The target is a protein containing a phosphotyrosine protein phosphatase I domain. The site is mostly loops, with some helix and strand surface alongside.

Target sequence: MIKGTRNQLGNVSNRFQTNTKRILAVCSAGLLRSPTTANVLHKEFGFNTRACGSCKEFALIPISEALILWADEIVFVNHDNWFDLDEEEQNLIRDSEITVRILDIPDEHCWGEPDLEKEILSQWKSNKAATNL

Starting design, a 66-residue helical minibinder: DSIRRFLANPEQRKATLRFHGDIIGEGQVDRLIRLADRLFEANAGNLSPPTARRAIATLRRAALAQ

The two are predicted to dock like this:
Amino acid sequence: MIKGTRNQLGNVSNRFQTNTKRILAVCSAGLLRSPTTANVLHKEFGFNTRACGSCKEFALIPISEALILWADEIVFVNHDNWFDLDEEEQNLIRDSEITVRILDIPDEHCWGEPDLEKEILSQWKSNKAATNL
Amino acid sequence: DSIRRFLANPEQRKATLRFHGDIIGEGQVDRLIRLADRLFEANAGNLSPPTARRAIATLRRAALAQ
Repeated sequence: MIKGTRNQLGNVSNRFQTNTKRILAVCSAGLLRSPTTANVLHKEFGFNTRACGSCKEFALIPISEALILWADEIVFVNHDNWFDLDEEEQNLIRDSEITVRILDIPDEHCWGEPDLEKEILSQWKSNKAATNL
Repeated sequence: DSIRRFLANPEQRKATLRFHGDIIGEGQVDRLIRLADRLFEANAGNLSPPTARRAIATLRRAALAQ
């Protein structure tokens, strides 16, 4: 499990920080789908949001212990992103009071596409928190 | 793949790196945007999957060297 950096443990000053629920969005590389998810949830609901990637080999900002512990909710854009996590990461999420949502967003879009944003919102609103992970 | 789409589009590179600014450090964002531009140019737009992964690994090392 990657530990993470000091900037990942707490809210450092940025344009997405708020005093509300902390949501970590996760896709494979942390480049397109998860930043779009985080940005949309921030814009629509005012949540405090961050993004990362589940693939340690090539994620720009890989998921870390620090990012998991920062979050109140983790949104995986696809089931594959949950299964990318190692056992220690999955256990940390299970053993914490972190809400998990798993969407079904294909890797076909560019950052911020209107159709991607609409689909993310639709799936997030209708998604029930995952249980028995 | 998303890595190749990211590296091929300068506006997407800027948007993503700016979004991650709190993690990488707001003062480092412009430096990382310029590094990404150089990595794309150095490969003359020839972004085989291994080459694209190496470019992202270079960006990641620079982003996390706090």

Nothing was assayed, so all structures and effects on binding are model predictions. Each trial was made from, and compared with, the best design so far, called the template.

## Trial 1

As a result of D22→E, I23→V and E26→K, predicted affinity was lost. Binder D22 had formed a salt bridge with target R50, which the longer glutamate did not keep. The smaller V23 still met R50 but no longer reached target Q8 or I61, while position 26 gave up only a marginal contact. The starting design remained the template.

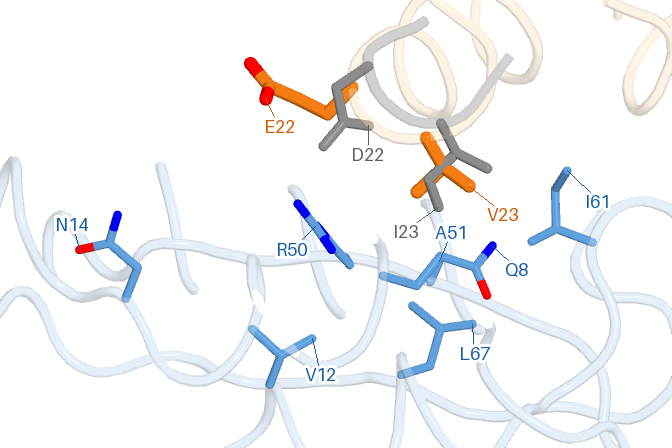
I23→V and D22→E near target Q8, R50 and I61, with old side chains gray, new ones orange and target residues blue. Only one of the repeated predictions is pictured each time, with dashes for its possible hydrogen bonds; the discussion ignores those that don't recur across predictions.

## Trial 2

Following R53→H, the modelled complex showed essentially unchanged binding. Both side chains lay against target F58, suggesting that either flat group can cover this ring. The change was not kept.

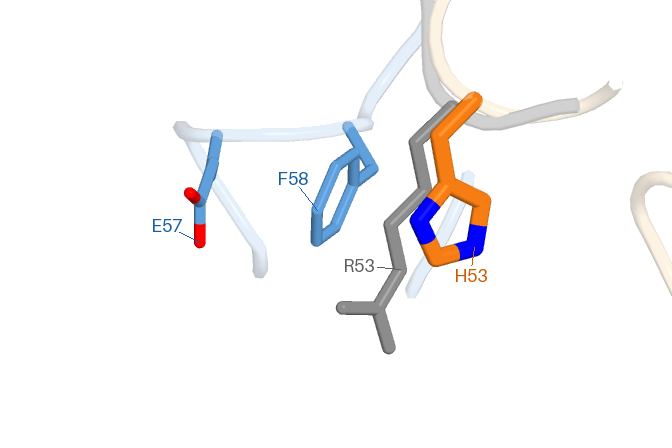
R53→H beside target E57 and F58.

## Trial 3

For A57→L, predicted binding was higher. The alanine on helix 4 had no lasting target contact, whereas leucine just reached target E57 and F58. A little extra hydrophobic cover may have helped, though such light contact is a thin explanation. This became the template.

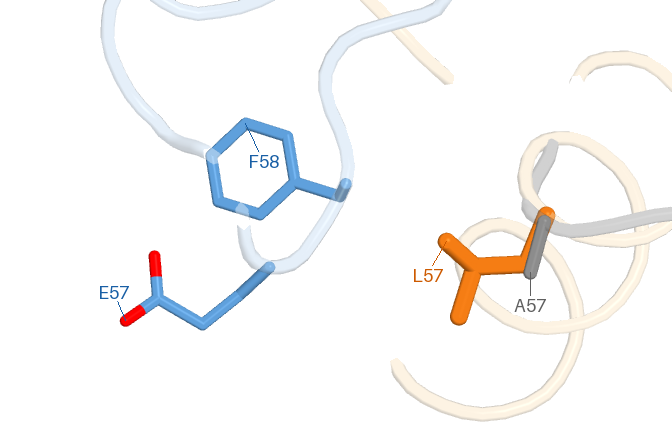
A57→L beside target E57 and F58.

## Trial 4

With F6→W, F19→Y and I24→L, much of the predicted affinity was lost. Binder F19 had nestled among target P35, A38, N39, R50 and A51. Tyrosine lost N39 and R50, perhaps because its hydroxyl fitted poorly. W6 reached target L32, but binder R5 and Q12 came off it, while L24 settled against target I61. No single change could be blamed, and none was kept.

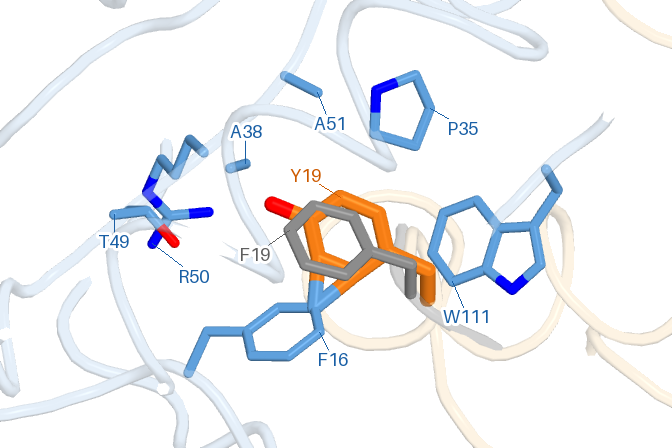
F19→Y among target P35, A38, R50 and A51.

## Trial 5

Following I23→D, the complex showed severely impaired binding in the model. Isoleucine had rested on target R50 and I61. Aspartate stayed against I61 and formed a salt bridge with R50, but binder D22 lost its own. The change, which was discarded, apparently traded away hydrophobic packing merely to relocate an ion pair.

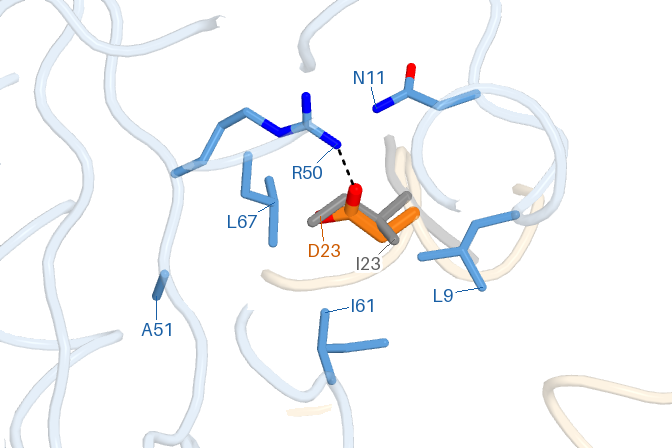
I23→D near target R50 and I61.

## Trial 6

For F6→T, F19→I and R60→A, predicted binding was far lower. The template had F6 on target L31, F19 in its pocket and R60 hydrogen-bonded to the backbone of target K56 and A59. The variant could not be placed reliably, so its contacts were unknown, and it was dropped.

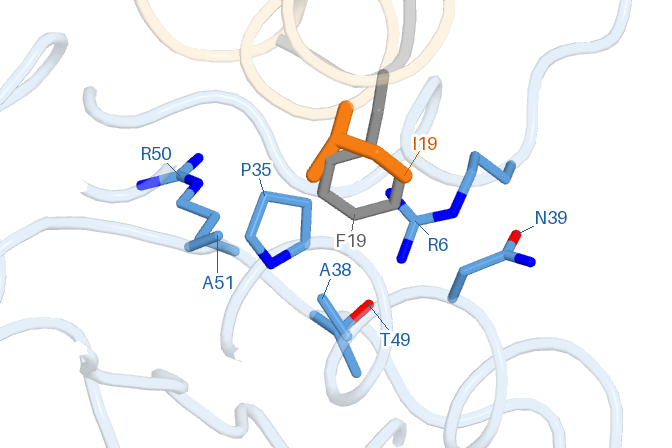
F19→I near target P35, A38 and N39.

## Trial 7

As a result of I56→S, computed affinity fell sharply. Isoleucine had packed against target L31, whereas serine hydrogen-bonded to the backbone of target F58. That bond probably could not repay the lost nonpolar contact and the cost of taking a hydroxyl out of water. The template kept I56.

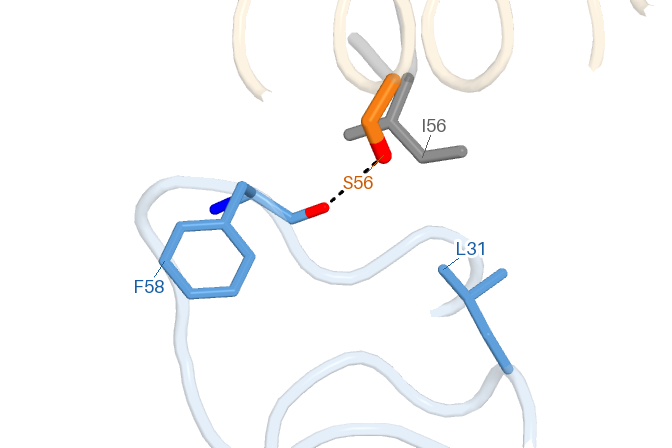
I56→S beside target L31 and F58.

## Trial 8

Following R5→F, L59→I and R60→E, modelled binding was badly impaired. F5 touched target C110 but lacked arginine's salt bridge to target D107. I59 and E60 both stayed on target L60, but R60's backbone hydrogen bonds disappeared, as expected for a carboxylate that cannot donate to carbonyls. The template stood.

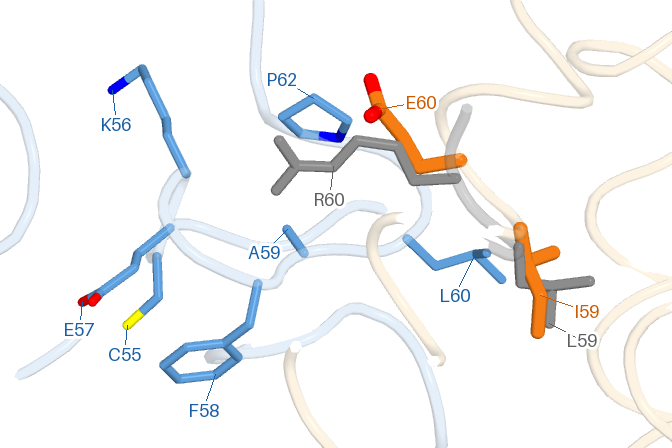
R60→E and L59→I near target K56, A59 and L60.

## Trial 9

For I24→V, predicted binding held about steady. Both residues only grazed target I61, and valine also brushed target N7, so there was seemingly little at stake. I24 stayed.

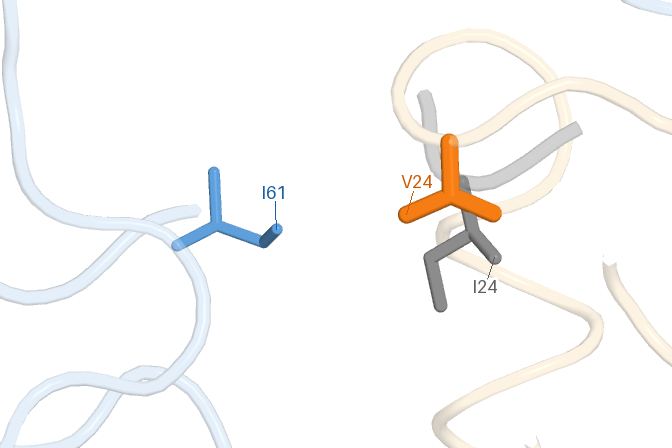
I24→V beside target I61.

## Trial 10

R53→H, L57→N and R60→V together cost a great deal of predicted affinity. H53 and N57 both contacted target F58, while V60 kept target L60 but lost P62 and the backbone hydrogen bonds. Since histidine had been tolerated alone, positions 57 and 60 were the likelier culprits. Nothing was carried forward.

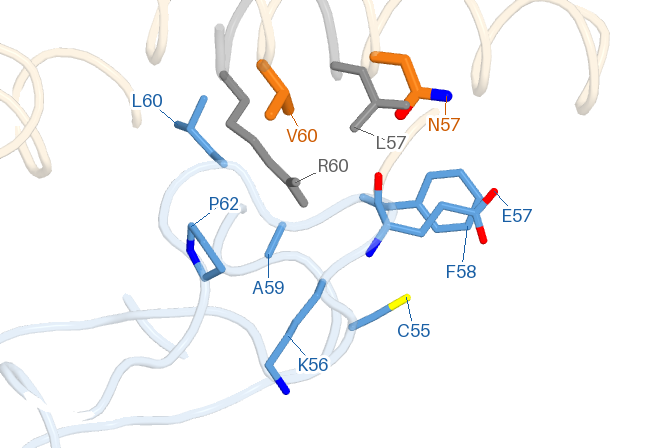
R60→V and L57→N near target F58, L60 and P62.

## Trial 11

Following S2→W, F6→D and I23→M, the complex showed much weaker computed binding. No dependable arrangement emerged to explain it. Binder S2 and F6 had faced target L32 and L31, where a bulky ring and a charge might fit badly, but M23 could also have contributed. The template stood.

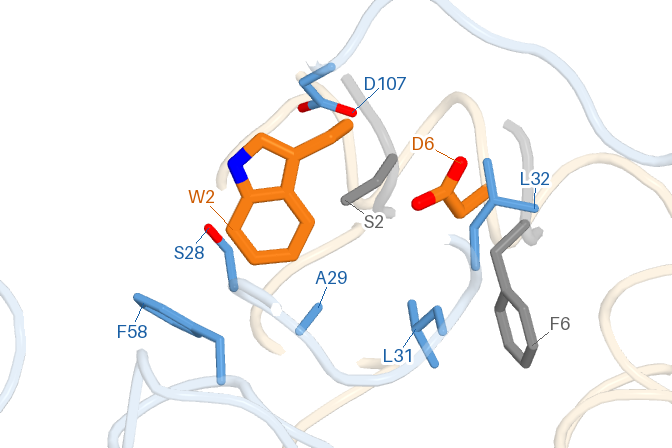
S2→W and F6→D near target L31 and L32.

## Trial 12

For R5→E, predicted binding was roughly steady. Arginine had packed on target L32, D107 and E108, with a salt bridge to D107 and a hydrogen bond to the H109 backbone. Glutamate only skimmed target H109 and C110, and binder Q12 lost its contacts too. This network was apparently more dispensable than it looked, though R5 stayed in the template.

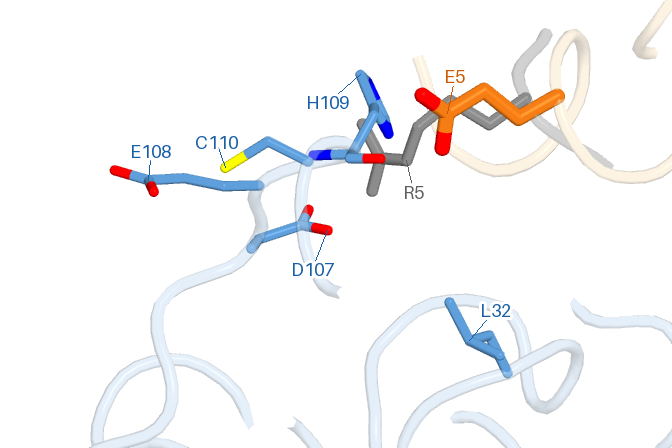
R5→E near target D107, H109 and C110.

## Trial 13

As a result of L17→F, L57→G and L59→I, modelled affinity was lost. F17 leaned more on target L60 and I59 less, while G57 lost touch with the target. Glycine removed the leucine that had helped earlier and may have loosened helix 4. The set was discarded.

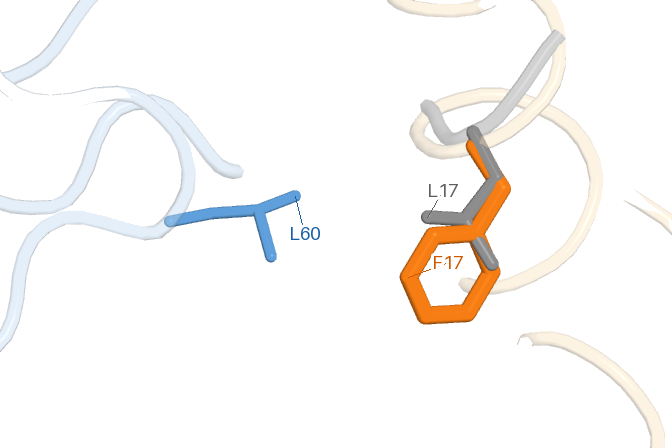
L17→F beside target L60.

## Trial 14

Following R5→G, I23→L and I56→R, predicted binding was heavily impaired. The binder's placement was too uncertain to read contacts from. Putting a long, charged arginine where I56 had met target L31 was one plausible cause, but it was not isolated. The template stood.

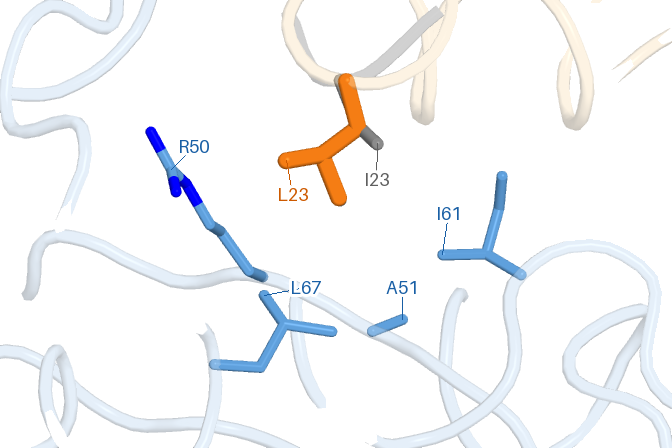
I23→L near target R50 and I61.

## Trial 15

For Q12→S, A15→G and I56→V, computed binding was higher. S12 kept the hydrogen bond to the backbone of target W111 while shedding glutamine's packing on L32 and C110. G15 eased off W111, and V56 lightly touched target L31, F58 and L60. Elsewhere, binder R5 and N9 gained target C110, and binder L57 settled onto F58. Smaller side chains may have let their neighbors seat more closely, but the credit belonged to the set, which became the template.

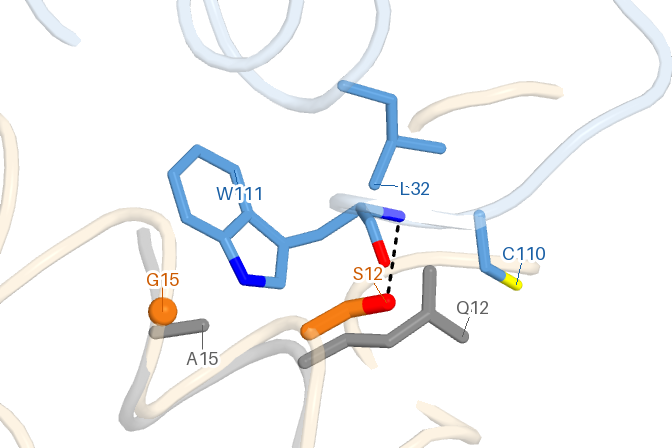
Q12→S and A15→G near target L32, C110 and W111.

## Trial 16

With F6→W, I23→D and S48→T, predicted affinity dropped steeply. There was no trustworthy structure to interpret. D23 had been very damaging alone, making it the leading suspect, whereas binder S48 sat in a loop without steady target contact. None was kept.

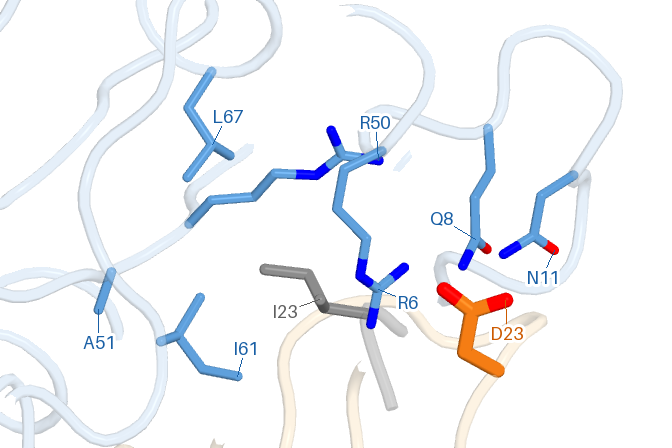
I23→D near target R50 and I61, with the variant laid onto the template's pose.

## Trial 17

Following I3→Y, V56→P and R60→Y, the modelled complex showed greatly impaired binding. Y3 lost target F58, P56 made no lasting contact and may have distorted helix 4, and Y60 lacked arginine's backbone hydrogen bonds. The binder shifted, also breaking the bonds from its H20 and D22 to target G30 and R50. The template stood.

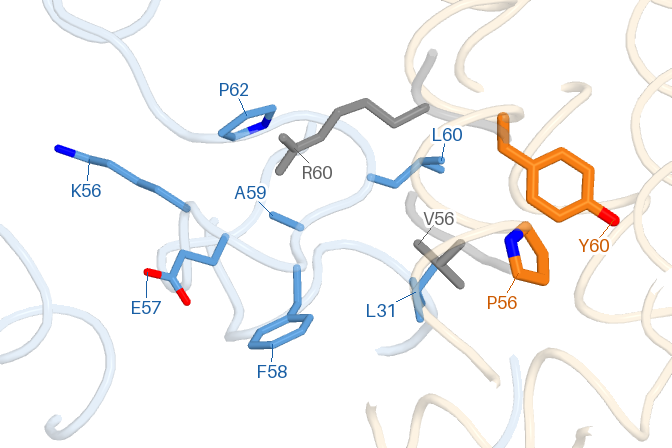
R60→Y and V56→P near target L31, F58 and L60.

## The final design and its interface

The best design came from trial 15 and carried Q12→S, A15→G, I56→V and A57→L. Its predicted binding was far better than the starting design's, with a confidently modelled interface.

Final sequence: DSIRRFLANPESRKGTLRFHGDIIGEGQVDRLIRLADRLFEANAGNLSPPTARRAVLTLRRAALAQ

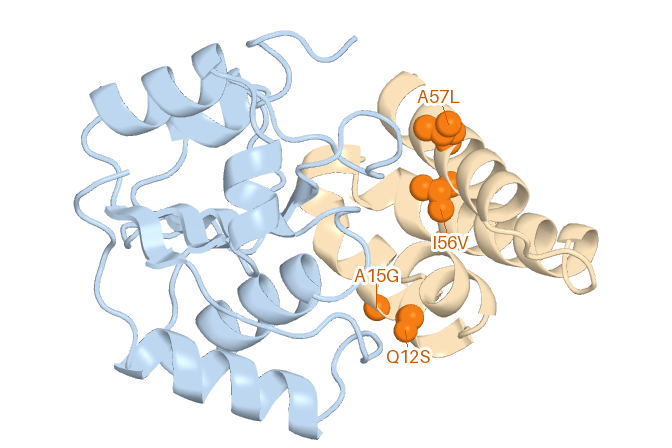
The final complex, with the target pale blue, the binder pale orange and side chains that differ from the start as orange spheres.

On binder helix 2, the predictions favored F19 in the pocket around target P35 and A51, D22 paired with target R50, and hydrophobic I23 against R50 and I61. Binder T16 and H20 bonded to the backbone of target L31 and G30 but were never varied. Small residues at 12 and 15 were favored in combination with V56.

Elsewhere on the binder, they favored F6 and a branched nonpolar residue at 56 near target L31, leucine at 57 against target F58, and arginine at 60 to bond with the target's loop backbone. The evidence for positions 6, 19, 22 and 60 came only from combined changes, while 5, 24 and 53 each tolerated a substitution alone.

The clearest things to avoid were aspartate at 23 and serine at 56, where a new polar bond came with much weaker predicted binding. Less directly, the predictions also argued against replacing binder F6, F19 or R60, or putting glycine or proline into helix 4.